# Fitting a minibinder to a DUF1832 protein

Let's begin with the surface that the binder covered: a patch made of helices, loops and β-strands, with charged, polar and aromatic side chains among them. It belonged to our target, a DUF1832 domain-containing protein from a viral metagenome. Every structure and binding effect you will meet here was computed, and none was measured.

The target's sequence: MKLSVLERITLQNLLPAKGSYTNLKLLRVAREALSFTDAEHKVLNFRQEGEGDKTRTVWNIQQLVDKRTNLPIKGESDFIMKMVNANPENYEMRPILEDANINLGEVVTHMIIKELKSLEEKELLDQTLFTLFEKFIVSNQSEPLKIVK

The starting minibinder, 87 residues long: SPFFPISDSNVAEVVLRFTDDNIERIASELPGDEDAERLVRELEGAYRRDDRRAQKRALRALADYAKENGLPPSLVFLLSLLISGLQ

A script chose the mutations, all of them in the binder. Each variant was built on the running best and compared with it, beginning with the starting design.

## 1. V11P/E13R

Now, when it came to V11P/E13R, predicted binding got worse. Both positions lay in the binder's second strand, where proline would remove a backbone hydrogen-bond donor. But neither design could be placed reliably on the target, so contacts offered no explanation.

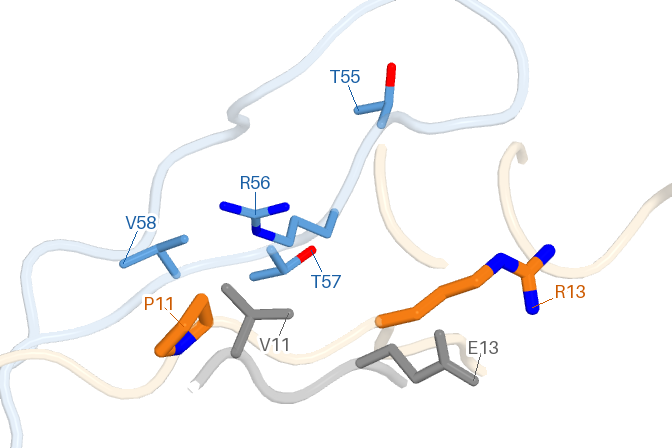
V11P/E13R near target T55, R56, T57 and V58, with the old binder laid onto the new pose, old side chains gray, new ones orange and target residues blue. Only one of the repeated predictions is pictured each time, with dashes for its possible hydrogen bonds; the text counts only contacts that most of the models share.

## 2. F3M/L16F

A change was made to the binder: F3M/L16F. The computed outcome was essentially no change. The first strand lost an aromatic ring and the second gained one, while the binder's placement remained uncertain. The starting design stayed.

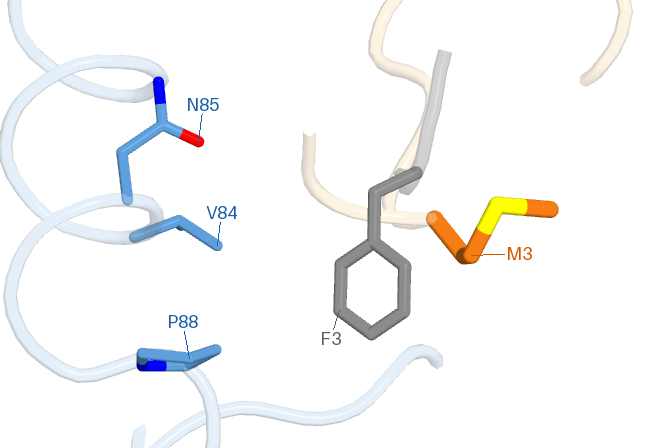
F3M, with target V84, N85 and P88.

## 3. F3K/L16A

F3K/L16A left the design a weaker binder in the prediction. The same strand positions gave up large hydrophobic side chains for a charge and a methyl group. Perhaps that lost bulk mattered, but there was no dependable pose to check.

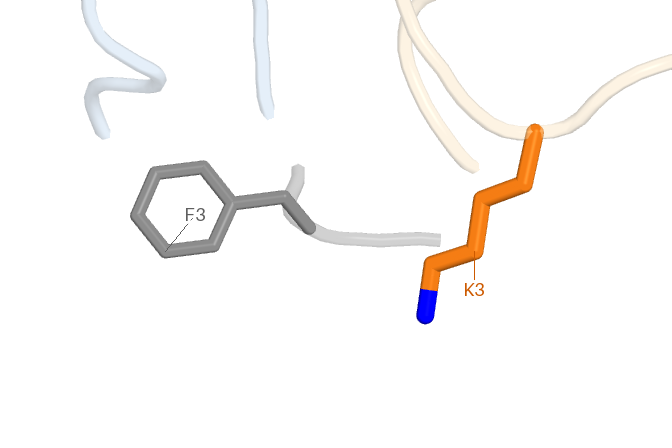
F3K, with the old binder laid onto the new pose and no target residue near enough to draw.

## 4. L16K/S74Q

When it came to L16K/S74Q, modelled binding got worse. A charge entered the second strand, and a longer polar side chain entered the fourth helix. With the placement still unresolved, I can't point you to a responsible contact.

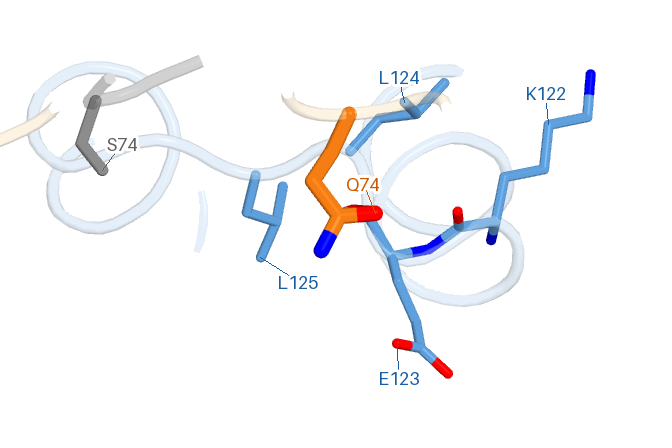
S74Q near target K122, E123, L124 and L125, with the old binder laid onto the new pose.

## 5. P5Y/P73R

The next change was P5Y/P73R. The predicted outcome was an improvement, and this became the running best. Now we had a pose to read. Binder R73, in the fourth helix, hydrogen-bonded to the backbone of target F36 and formed a salt bridge with target D38. Binder Y5, in the first strand, made no consistent contact. Arginine's reach and charge plausibly helped, though removing either proline could also have mattered.

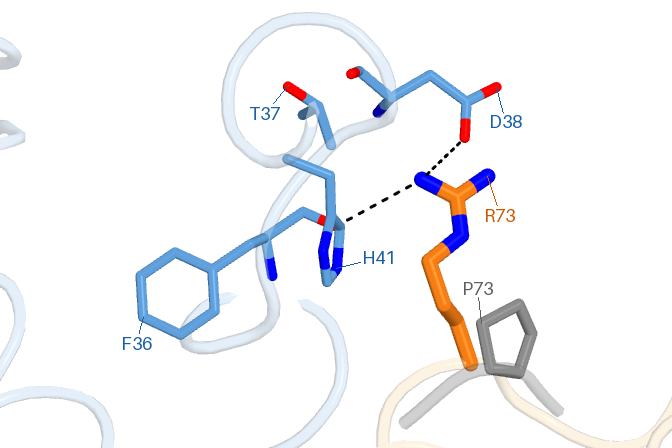
P73R, with target F36, T37, D38 and H41.

## 6. R73N/S84D

R73N/S84D left us with a weaker predicted binder. Before, binder R73 had held target F36 and D38, while binder S84, further along the helix, lay against target R56 and hydrogen-bonded to T57. Afterwards there was no trustworthy pose. Either shortening the arginine or charging position 84 could have been responsible.

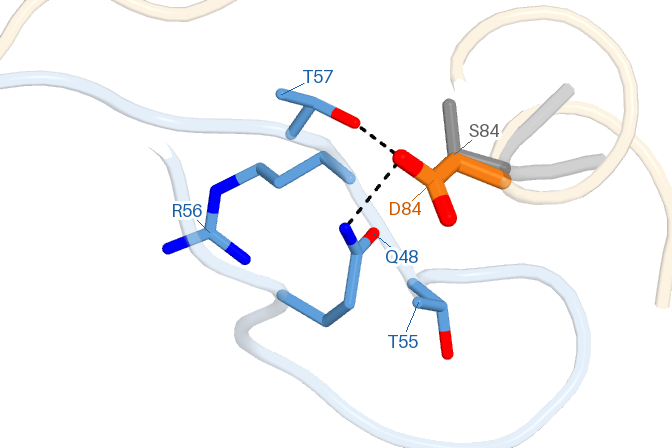
S84D, with target Q48, T55, R56 and T57.

## 7. E13R/R73P

With E13R/R73P, computed binding got worse, and the placement again became uncertain. Binder E13 had formed a salt bridge with target R56, so arginine there would have faced a like charge. Proline at 73, meanwhile, could not supply arginine's polar contacts. Both were reasonable suspects.

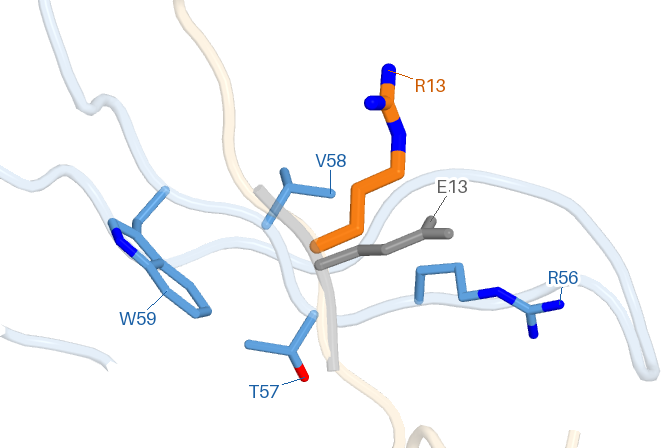
E13R, with target R56, T57, V58 and W59.

## 8. P2Q/E13P

Then came P2Q/E13P. The predicted outcome was a steep decline, with no reliable pose. Binder P2, in a loop, had made no lasting contact, so suspicion fell on position 13. Proline there removed the charge that had paired with target R56 and may have distorted the strand too.

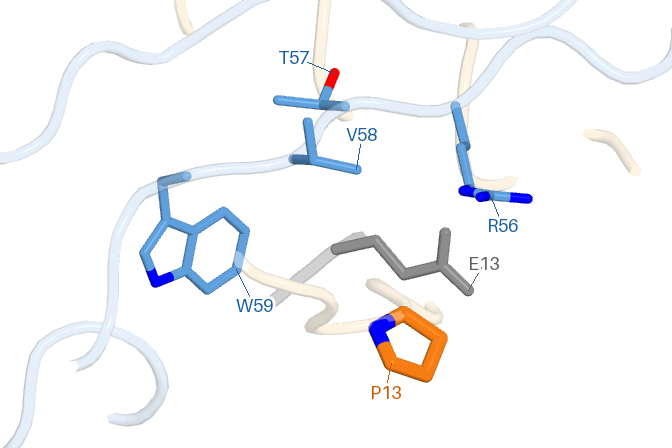
E13P, with target R56, T57, V58 and W59.

## 9. N22H/S28N

N22H/S28N left the design a much stronger binder in the model, and it became the running best. Both mutations sat in the first helix. Binder H22 only grazed target N13, as the asparagine had. But where binder S28 had merely brushed target R28, N28 hydrogen-bonded to it through its own backbone and reached the backbone of target A17 with its side chain. Binder V15 also settled against target R56. The longer amide at 28 looked like the main contributor, although it was never tested alone.

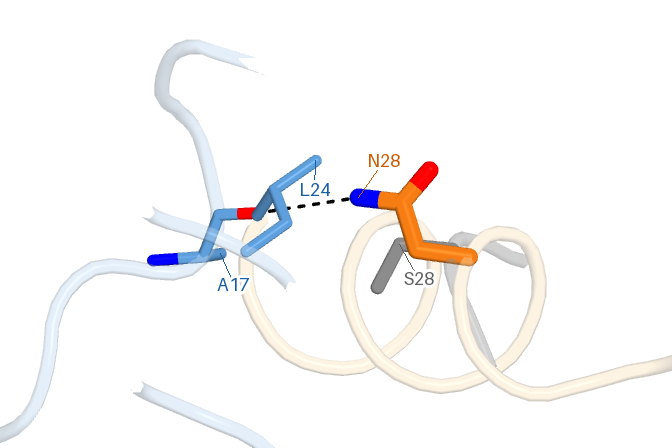
S28N, with target A17 and L24.

## 10. S80N/S84W

Now, when it came to S80N/S84W, predicted binding stayed about where it was. In the fourth helix, position 80 lost its faint contact with target Q48 and T57. Tryptophan at 84 gave up serine's hydrogen bond to target T57, but spread across F46, R47, Q48 and T57, with its backbone bonding to Q48 and T55. Notice that the broader contact brought no net gain. The running best stood.

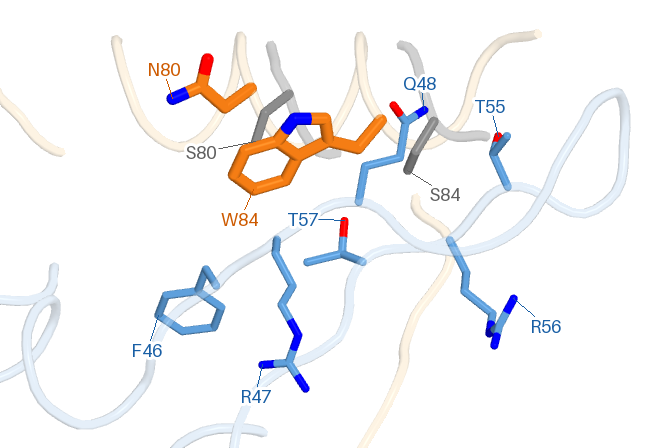
S80N/S84W, with target F46, R47, Q48, T55, R56 and T57.

## 11. R25W/S84L

Another change was made: R25W/S84L. The computed outcome was a decline. Binder R25, in the first helix, had hydrogen-bonded to the backbone of target Q12, despite sitting near the positive target R31. Tryptophan rested against target Q12, N13 and R31 without that bond, and leucine at 84 likewise lost the bond to target T57. Binder E29 switched its salt bridge from target R31 to R28. Apparently, the added hydrophobic contact did not repay the polar losses.

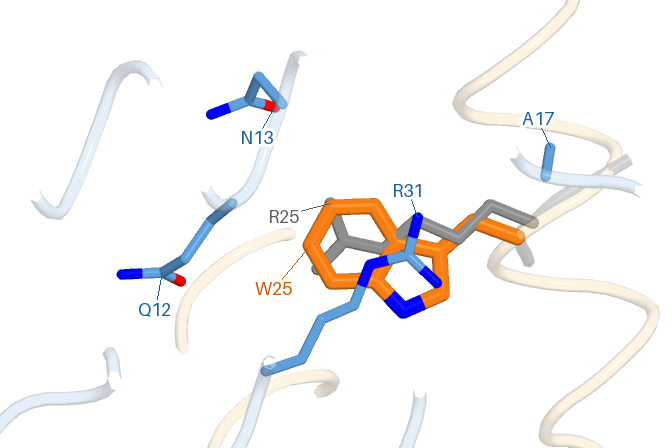
R25W, with target Q12, N13, A17 and R31.

## 12. L16S/R25T

L16S/R25T left a far weaker predicted binder. Serine at 16 scarcely reached target N13, against which leucine had rested. Threonine at 25 still touched target R31 but lost the bond to the Q12 backbone, while binder E29 gained a salt bridge with target R28. Both replacements of binder R25 had now accompanied declines, suggesting that its hydrogen bond was worth the nearby repulsion.

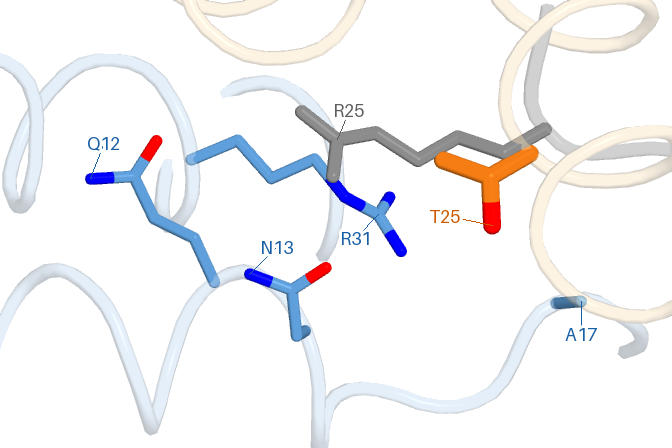
R25T, with target Q12, N13, A17 and R31.

## 13. V15T/Q87N

When it came to V15T/Q87N, modelled binding got better, giving a new running best. The binder's last residue, Q87, had simply leaned on target G52 and D53. The shorter asparagine nestled against target D53 and K54, and hydrogen-bonded to the D53 and T55 backbones and the T55 side chain. Threonine at 15 loosened the second strand's contact with target R56, so the amide's fit seemed the likelier source of the gain.

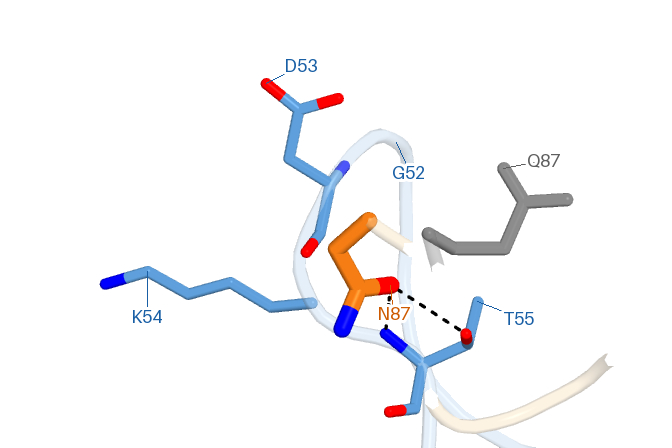
Q87N, with target G52, D53, K54 and T55.

## 14. E13D/R73E

The binder next received E13D/R73E. The predicted outcome was a large decline. Aspartate at 13 kept the salt bridge with target R56. Glutamate at 73, however, lost the hydrogen bonds to target E32 and F36 and engaged H41 instead. Binder S74 and N87 lost hydrogen bonds too. I would suspect the charge reversal, since glutamate's carboxylate cannot donate to a backbone carbonyl and this part of the target was acidic.

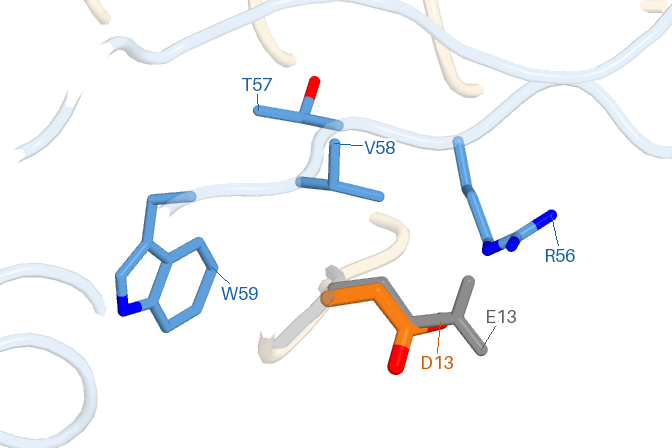
E13D, with target R56, T57, V58 and W59.

## 15. L78V/N87D

L78V/N87D left the design a much weaker binder by computation. Position 78, in the fourth helix, only skimmed target N13 either way. Aspartate at 87 still touched target T55, but the hydrogen bonds to D53 and T55 were gone. Aspartate has asparagine's shape without its donor group, and its charge may also have been unwelcome beside target D53.

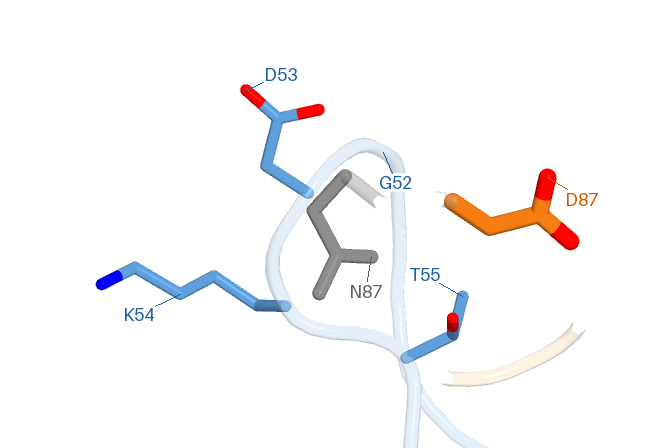
N87D, with target G52, D53, K54 and T55.

## 16. S9G/L81Q

With S9G/L81Q, predicted binding got far worse. Glycine, in a binder loop, made a backbone hydrogen bond to target Q62, which serine had only brushed. In the fourth helix, glutamine exchanged leucine's packing against target T57 for hydrogen bonds to T55 and T57. Elsewhere, some contacts appeared, but binder L16, D21 and P72 lost theirs with target N13, A17 and E32, respectively. Perhaps burying a polar amide cost more than its bonds returned.

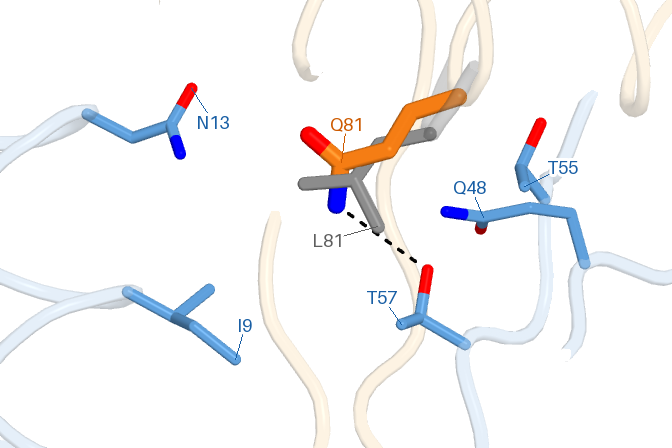
L81Q, with target I9, N13, Q48, T55 and T57.

## 17. S9G/L16I

A change was made to the binder: S9G/L16I. The modelled outcome was a decline. Glycine again bonded to target Q62, isoleucine preserved the contact with target N13, and binder E24 gained a salt bridge with target K18. Those contacts did not explain the loss. Glycine's flexibility may have been a cost in both variants that carried it.

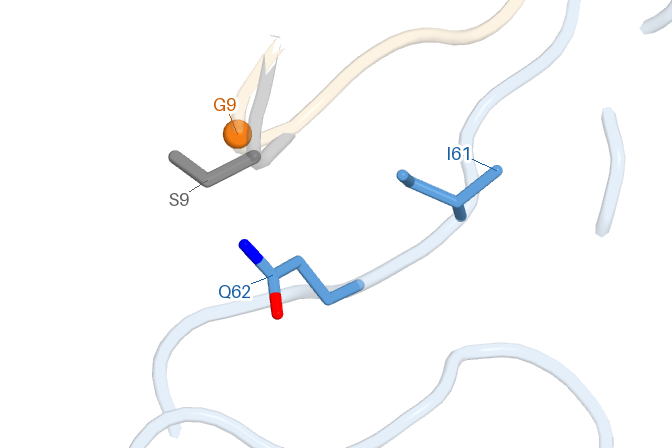
S9G, with target I61 and Q62.

## 18. V14I/S84A

V14I/S84A left us with a stronger predicted binder, and both mutations were kept. In the second strand, isoleucine preserved valine's backbone pairing with target T57 and its packing against T57 and W59. Alanine at 84 lost the hydrogen bond to target T57, kept the contacts with Q48 and T55, and added one with R56. Binder S1 gained a bond to target T128 and binder F3 met target I9 and T10, while binder V11, L16 and D21 lost contacts. The gain may have reflected a reseating of the whole binder.

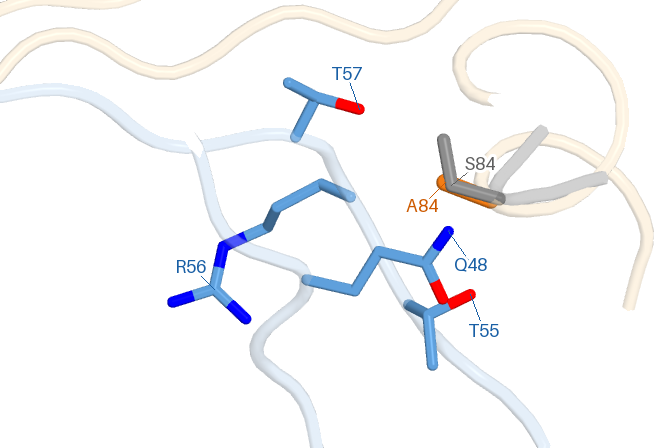
S84A, with target Q48, T55, R56 and T57.

## What this target wanted

That variant was the overall best, with a confidently modelled interface and far better predicted binding than the start. It carried P5Y/V14I/V15T/N22H/S28N/P73R/S84A/Q87N.

Its sequence: SPFFYISDSNVAEITLRFTDDHIERIANELPGDEDAERLVRELEGAYRRDDRRAQKRALRALADYAKENGLPRSLVFLLSLLIAGLN

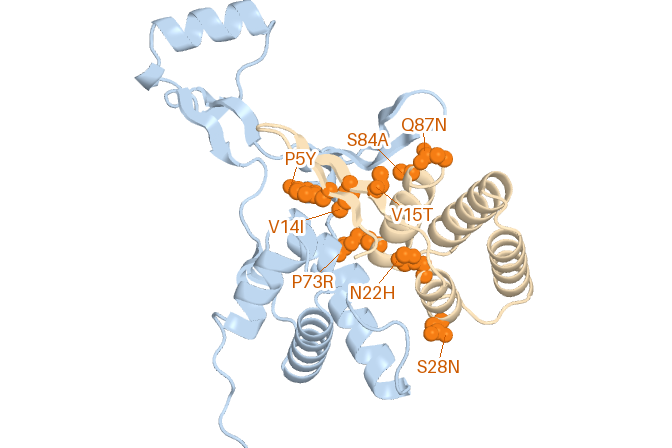
The whole final complex, with the target pale blue, the binder pale orange and side chains that differ from the start as orange spheres.

So what did the predictions favor? Remember that the mutations came in pairs, so each preference is an inference.

First, they favored a strand laid alongside the target's own. Binder N10, A12 and I14 paired with the backbones of target I61, W59 and T57, while an acidic residue at 13 faced target R56.

Second, they favored hydrophobic packing nearby. Binder F3 covered target I9 and T10, binder Y5 met target L6 and W59, and binder L81 rested on target T57. Binder F77, never mutated, lay against target I9, F36, H41 and F46. At 84, a small alanine sufficed.

Third, they favored hydrogen-bond donors of the right length. Arginine at 25 and asparagines at 28 and 87 all reached target backbone. Arginine at 73 changed partners along the way, ending with a salt bridge to target E32 and a hydrogen bond to S35.

The predictions went against variants with proline in the second strand, glycine at 9, arginine at 13, glutamine at 81, a replacement for the arginine at 25 or 73, or an acid at 84 or 87.